# Side-chain changes in a minibinder against an addiction module antitoxin

The site on the addiction module antitoxin from Cylindrospermum mixes charged side chains, many of them lysines, with nonpolar patches and a stretch of strand backbone. A binder has to cover the nonpolar surface without leaving nearby polar groups buried and unpaired. All structures and outcomes described here were computed, and none was measured in an assay.

Target sequence, which may be one domain of the protein: MKLVWSPTSKRHLVAIKEYLVDRNPKTAESVILAIQSSAKALKKTPFIGRPGRVEGTRELVIQKTSFIVVYSVTERVEILAVIHSSRMWPDSFST

Starting 93-residue minibinder: EEEEEEEEEDEIEIEILIAGIRFLSYLKQDGKKKLFKEFMKVFRSGDLEAIIKRAIELTEQLPDEEYKREFYLNFIRLAERYLRRRRRRREAQ

Here is the predicted structure of the unmutated complex.
Amino acid sequence: MKLVWSPTSKRHLVAIKEYLVDRNPKTAESVILAIQSSAKALKKTPFIGRPGRVEGTRELVIQKTSFIVVYSVTERVEILAVIHSSRMWPDSFST
Amino acid sequence: EEEEEEEEEDEIEIEILIAGIRFLSYLKQDGKKKLFKEFMKVFRSGDLEAIIKRAIELTEQLPDEEYKREFYLNFIRLAERYLRRRRRRREAQ
């Protein structure tokens, strides 16, 4: 099963690195690595995340972080967003 | 094939970001404030090619030969993957 990252999710990774790297680069590294590793694991276990708050999505809580990977499962896994758990959720995610 | 190329491209982009963060972490921890500020400026731009190029240039200035070699080799490998993907995309267009 293939894994792809939406343009929105890639912008979220950039925003995360910009926020964290100024404060603690070591933390930034561990968070981005955890997000990437957890997302890659979805290729084998795509339904391990919970049903998402937005219809048609699923959510994977990234252990030891405050981030949630929002994704969809079709013939492939598409990472739609990477959101801090305290942030407001949008009504929909663009691809 | 297009989906395989898209997945590989996404992977390369994320790996460049991670490598850049590791380099910044080292520069901050080792007290290289000048190099940290120089690289951070390029890293914040989001220009992946510029990020790789600047990282390679700055690794040559590191005093610790073991870390210099580790970072240099890592960025060289990423540069080769990135440029190879860019060349293939232009040839496919």
């Amino acid at each position: 099963m293939k894994l792809v990252w939406s343009p929105t999710s890639k912008r979220h990774l950039v925003a995360i690195k910009e926020y964290l790297v100024d404060r603690n680069p070591k933390t930034a590294e561990s968070v981005i690595l955890a997000i990437q590793s957890s997302a890659k694991a979805l290729k084998k276990t795509p339904f391990i995340g919970r049903p998402g708050r937005v219809e048609g999505t699923r959510e994977l809580v990234i252990q030891k972080t405050s981030f949630i990977v929002v994704y969809s499962v079709t013939e492939r896994v598409e990472i739609l967003a990477v959101i801090h758990s305290s942030r407001m959720w949008p009504d929909s995610f663009s691809t | 094939e297009e989906e395989e190329e898209e997945e590989e491209e996404d992977e390369i982009e994320i790996e460049i970001l991670i490598a850049g963060i590791r380099f910044l972490s080292y520069l901050k921890q080792d007290g290289k404030k000048k190099l940290f500020k120089e690289f951070m400026k390029v890293f914040r731009s989001g220009d992946l090619e510029a990020i790789i190029k600047r990282a390679i240039e700055l690794t040559e200035q590191l005093p610790d030969e073991e870390y210099k070699r580790e970072f240099y080799l890592n960025f060289i490998r990423l540069a080769e993957r990135y440029l190879r993907r860019r060349r293939r995309r232009r040839e496919a267009q």

The binder's first helix made most of the contacts, and its second reached the target around Lys17, Val21 and Asp22. Each design was made from, and compared with, the best so far, called the working design.

## The two helices and the adjoining loop

Design 1 combined E11Q and F43L. Binder Glu11 had formed a salt bridge with target Lys40, while Phe43 lay against target Lys17 and made a backbone hydrogen bond to it. The pair was expected to reduce affinity sharply. No reliable binding arrangement emerged, so neither change could be singled out.

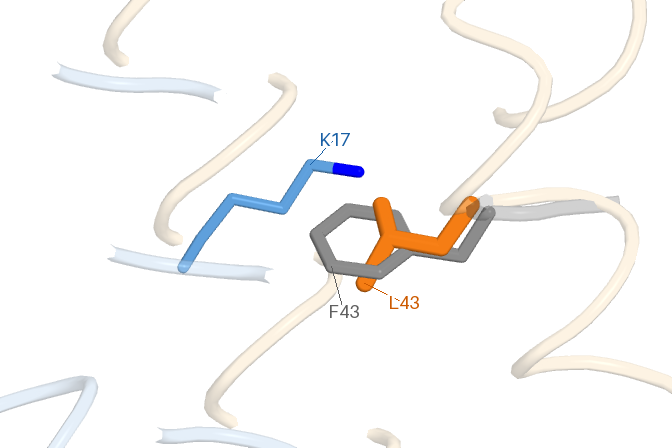
F43L laid onto the earlier design's pose near target Lys17, with the old side chain gray, the new one orange and target residues blue. The close-ups each come from a single predicted structure, whose polar contacts are dashed; the discussion ignores those that don't recur across predictions.

Design 2 carried D10G and S25D. Binder Asp10 had rested against target Trp5, hydrogen-bonded to its backbone and paired with target Lys10; binder Ser25 had touched target Pro25. Affinity was expected to fall. The complex could not be modelled with confidence, but glycine offers no side chain for Trp5 and tends to destabilize helices, which may have contributed.

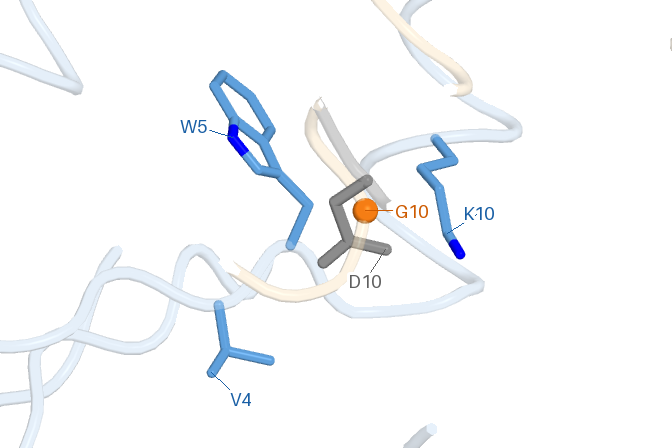
D10G beside target Val4, Trp5 and Lys10.

Design 3 introduced G46S in a binder loop, where glycine had made no consistent contact with the target. This was expected to enhance affinity, and it became the working design. Ser46 only grazed target Val14, too little to explain the gain, although a less flexible loop may have helped.

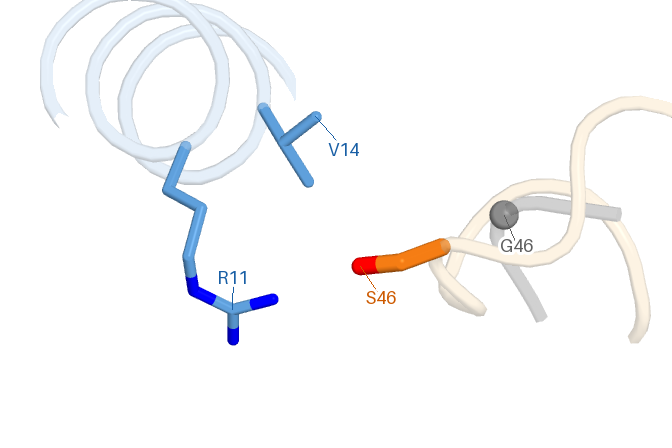
G46S with target Arg11 and Val14.

## The first helix along the strand and helical face

Design 4 joined D10Q to L17M. Binder Asp10 had engaged target Trp5 and Lys10, while Leu17 had only brushed target Leu13, Val14 and Lys17. Together the changes were expected to enhance affinity, and both were carried forward. Gln10 kept the Trp5 contact and backbone hydrogen bond without the salt bridge, and Met17 settled against target Lys17 and Ile32. Binder Glu6 lost its contacts with target Val4 and Arg76. Methionine's longer reach may have outweighed such losses, but the two changes were not separated.

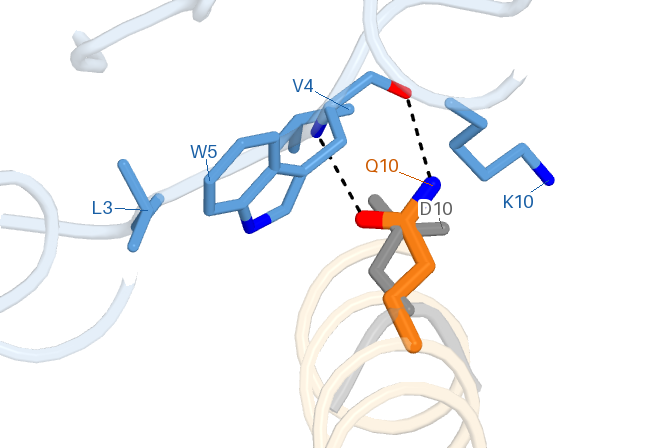
D10Q next to target Leu3, Val4, Trp5 and Lys10.

In design 5, E11Q and E13K replaced binder Glu11, the partner of target Lys40, and Glu13, then only lightly touching target Lys10. The combination was expected to reduce affinity. Gln11 skimmed target Gln36 and Lys40, Lys13 found no steady partner, and binder Gln10 lost its hydrogen bond to target Trp5. That loss, or a positive charge near target Lys10, could have been responsible.

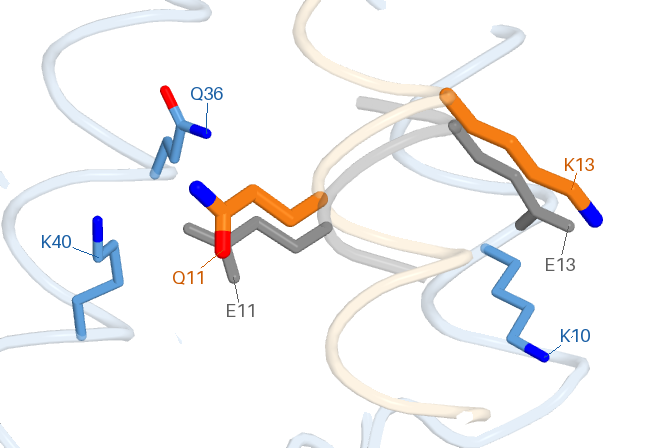
E11Q and E13K with target Lys10, Gln36 and Lys40.

Design 6 made Q10G and R22E. Binder Gln10 had held target Trp5, and Arg22 had lain against target Glu29 in a salt bridge. A large reduction in affinity was expected, and the binder could not be placed reliably. Removing the Trp5 partner and setting an acid opposite Glu29 were both plausible causes.

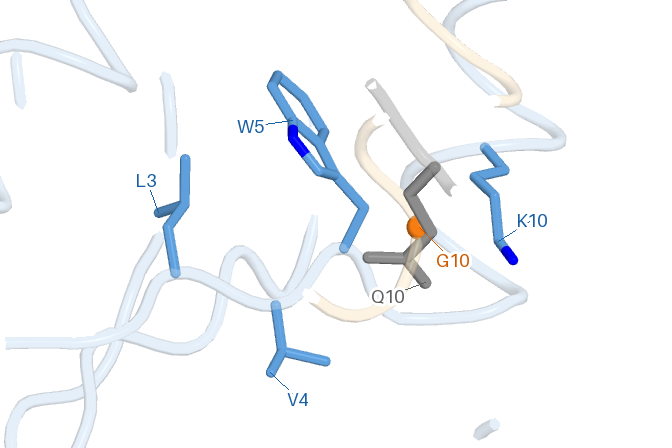
Q10G beside target Leu3, Val4, Trp5 and Lys10.

## Contacts around the target's helices

Design 7 tested F43I alone. Binder Phe43 had contacted target Lys17 and Val21, with a backbone hydrogen bond to Lys17. Isoleucine was expected to enhance affinity and entered the working design. It preserved the hydrogen bond and the Val21 contact. Binder Ser45 gained its own backbone bond to target Lys17, and binder Ile21 and Leu24 reached target Val21 and Pro25, respectively, although Met17 left target Ile32. The smaller side chain may have let the binder seat more closely. Leucine, tried only alongside E11Q, had shown no such benefit.

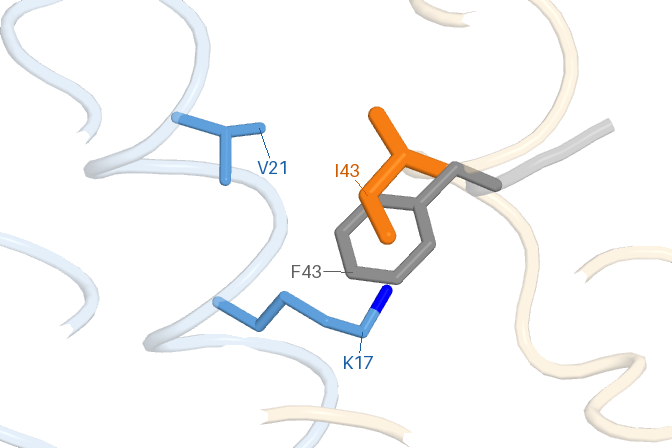
F43I with target Lys17 and Val21.

Design 8 paired E13D with R22N. Binder Glu13 had by then regained a salt bridge to target Lys10, and Arg22 had one to target Glu29. Affinity was expected to drop steeply. Asp13 retained its bridge, whereas Asn22 kept contact with Glu29 through a hydrogen bond but no charge pair. Binder Glu3, Glu4 and Glu7 also lost contacts with target Arg76, Lys2 and Leu3. The missing positive charge was a likely cause, though not an isolated one.

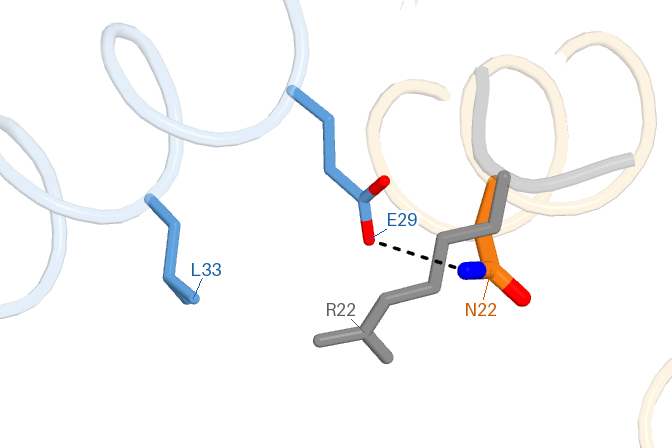
R22N near target Glu29 and Leu33.

Design 9 brought in E11R and M17Q. Binder Glu11 had paired with target Lys40, and Met17 had covered target Leu13 and Lys17. These changes were expected to reduce affinity greatly. Arg11 merely brushed target Gln36, while Gln17 hydrogen-bonded to target Lys17 but no longer covered Leu13. An amide probably suited that nonpolar patch poorly, although the arginine may have shared responsibility.

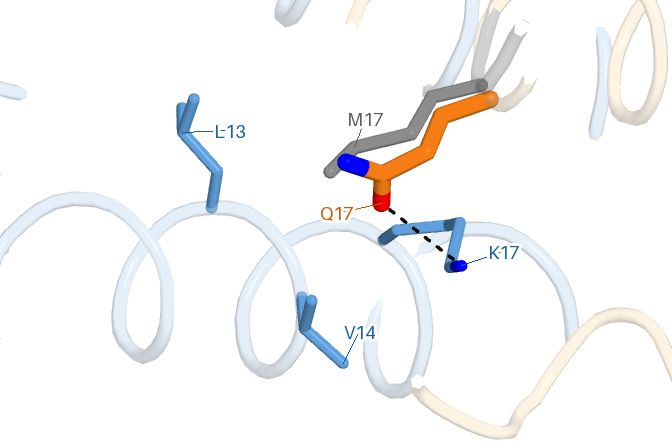
M17Q with target Leu13, Val14 and Lys17.

Design 10, I21Y, altered a binder isoleucine nestled among target Lys17, Val21, Pro25, Ala28 and Glu29. The expected loss of affinity was large, with no dependable model of the complex. The tyrosine ring was probably too bulky for this enclosed space.

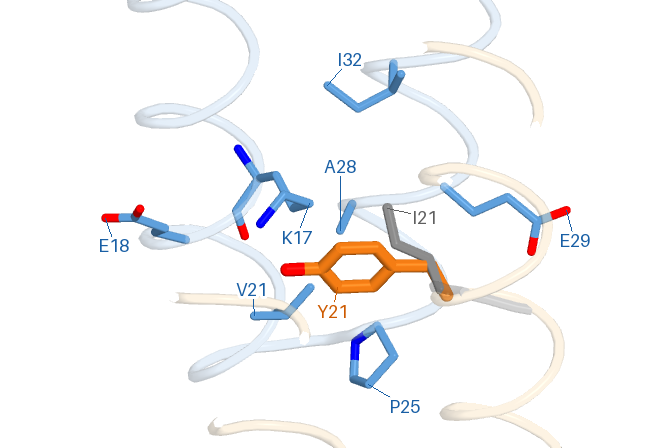
I21Y laid onto the earlier design's pose among target Lys17, Val21, Pro25, Ala28, Glu29 and Ile32.

## The strand edge and the helical surface

Design 11 made Q10L, replacing the binder glutamine that lay against target Trp5 and bonded to its backbone. This was expected to reduce affinity markedly. Leu10 lost both interactions and made only glancing contact with target Val4 and Lys10. Since leucine's side chain cannot hydrogen-bond, the result suggested that the strand edge needed a polar partner.

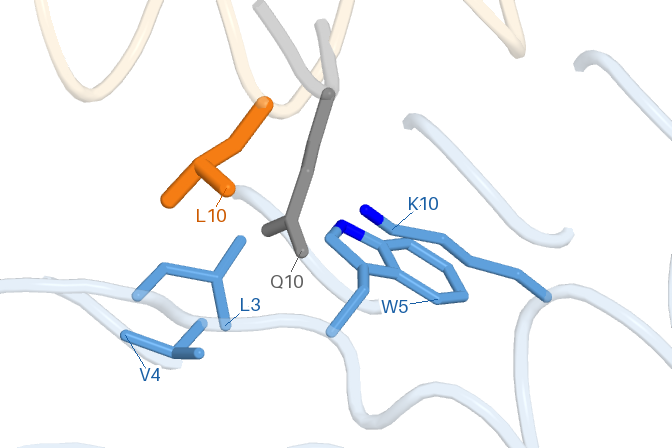
Q10L beside target Leu3, Val4, Trp5 and Lys10.

In design 12, R22V removed the binder arginine paired with target Glu29. Affinity was expected to fall sharply, and no trustworthy complex was obtained. Valine is short, uncharged and poorly suited to helices. Like glutamate and asparagine before it, it lacked the long cationic side chain that this position appeared to need.

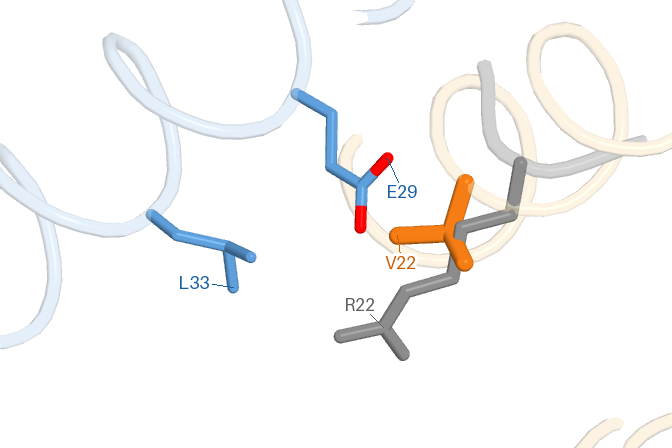
R22V near target Glu29 and Leu33.

Design 13 tried I21L at the binder position enclosed by target Lys17, Val21, Pro25, Ala28 and Glu29. Affinity was expected to stay about the same, and the working design kept isoleucine. Leu21 held all those contacts except Pro25, while the salt bridge from binder Glu13 to target Lys10 lapsed. An aliphatic side chain of equal size apparently fitted where tyrosine had not.

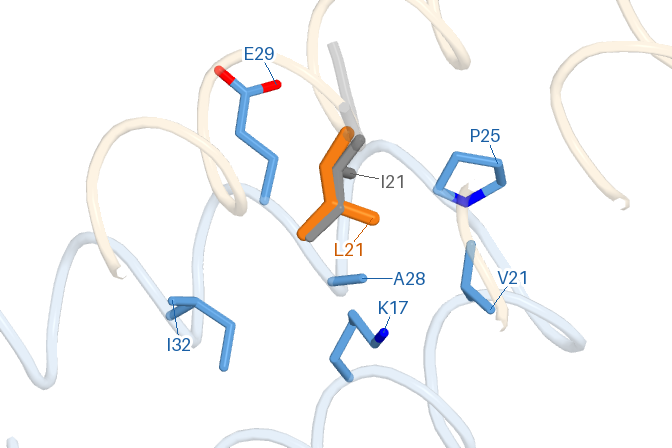
I21L among target Lys17, Val21, Pro25, Ala28, Glu29 and Ile32.

Design 14 introduced R44K, where binder Arg44 had formed a salt bridge with target Asp22. No appreciable shift in affinity was expected, so arginine stayed. Lys44 preserved the bridge and also touched target Glu18, suggesting that either positive side chain could serve this acidic patch.

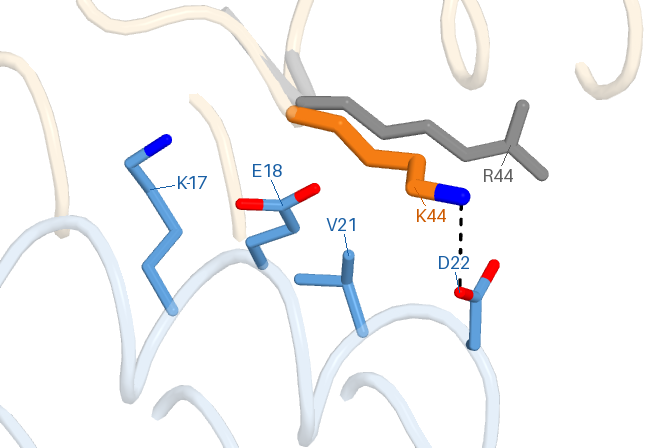
R44K with target Lys17, Glu18, Val21 and Asp22.

In design 15, L24P replaced a binder leucine that lay across target Val21 and Pro25. It was expected to reduce affinity severely, and the binder's position became uncertain. Proline lacks both leucine's reach and a backbone NH, so it probably distorted the helix as well as uncovering the patch.

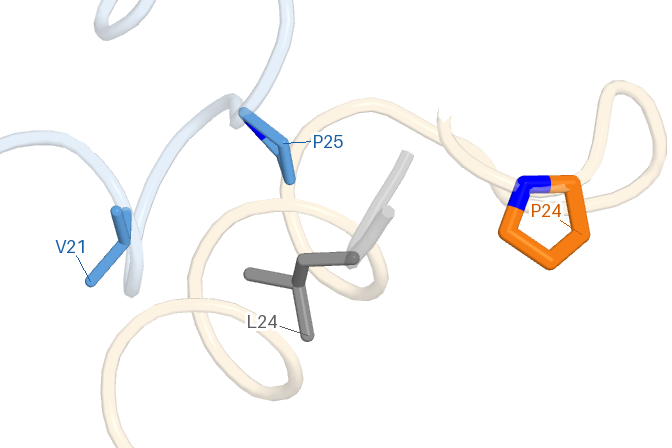
L24P laid onto the earlier design's pose beside target Val21 and Pro25.

## The target's lysines

Design 16 reversed a charge with E11K, at the binder glutamate paired with target Lys40. Expected affinity was essentially unchanged, and glutamate was retained. Lys11 lost the bridge and only grazed target Gln36. The bridge therefore seemed dispensable: its loss alone was unlikely to explain designs 1, 5 and 9, although glutamine and arginine were never tried here singly.

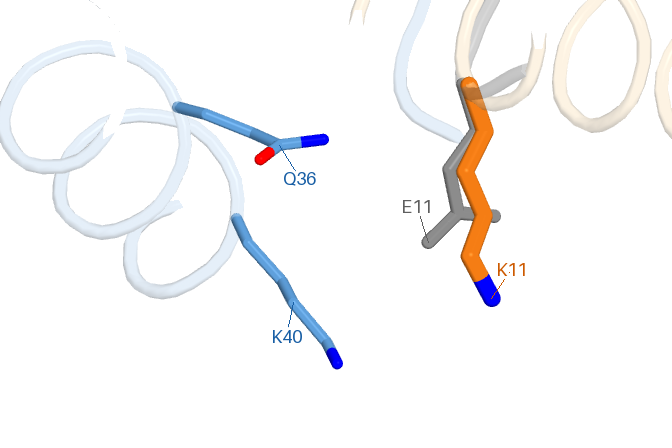
E11K with target Gln36 and Lys40.

Design 17 made E13Y, replacing the binder glutamate that bridged to target Lys10. A large reduction in affinity was expected. Tyr13 made only faint contact with target Lys10 and Val14, trading a charge pair for a ring that buried little. This was at most a partial explanation, since the same bridge had lapsed at no evident cost in design 13.

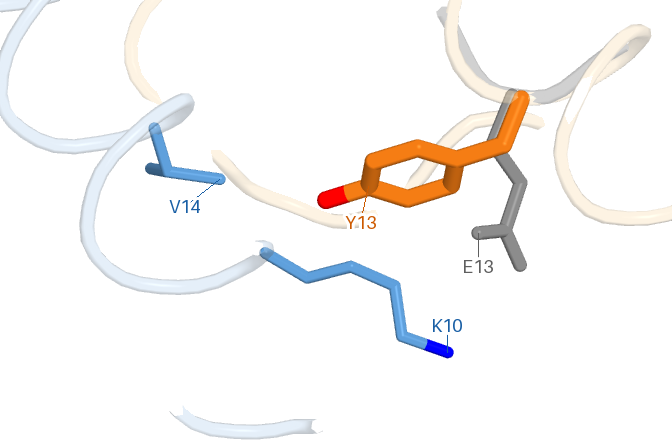
E13Y near target Lys10 and Val14.

## The complete interface

The best design overall was design 7, carrying D10Q, L17M, F43I and G46S. It was expected to enhance affinity greatly over the start, and its interface was modelled with confidence.

Final sequence: EEEEEEEEEQEIEIEIMIAGIRFLSYLKQDGKKKLFKEFMKVIRSSDLEAIIKRAIELTEQLPDEEYKREFYLNFIRLAERYLRRRRRRREAQ

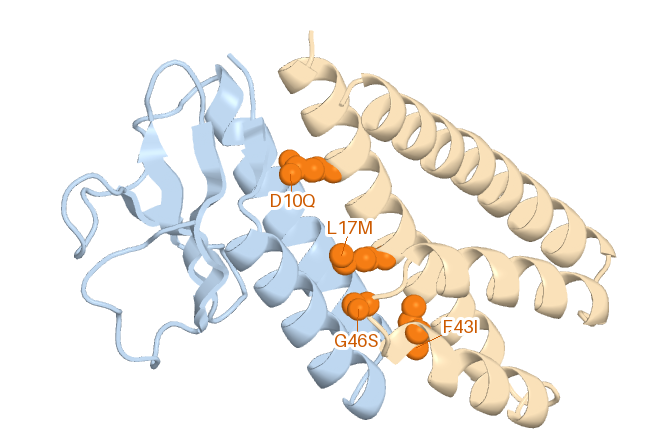
The whole final complex, with the target pale blue, the binder pale orange and side chains that differ from the start as orange spheres.

The predictions favored a nonpolar stripe along the binder's first helix. Ile14 and Ile18, never varied, covered target Trp5, Leu13, Ile32 and Leu33. Binder Met17 lay over target Leu13 and Lys17, position 21 suited isoleucine or leucine, and Leu24 covered target Val21 and Pro25. Around the second helix, the predictions preferred binder Ile43 against target Val21 and Ser46 in the loop.

The favored polar partners were binder Gln10 at the backbone of target Trp5, Arg22 opposite target Glu29, and Glu13 near target Lys10. Binder position 44 accepted arginine or lysine beside target Asp22, and position 11 tolerated glutamate or lysine. The predictions argued against tyrosine at binder position 13 or 21, proline at 24, leucine at 10 and loss of the arginine at 22. Glycine at 10 and glutamine at 17 also looked unfavorable, though only in combination with other changes.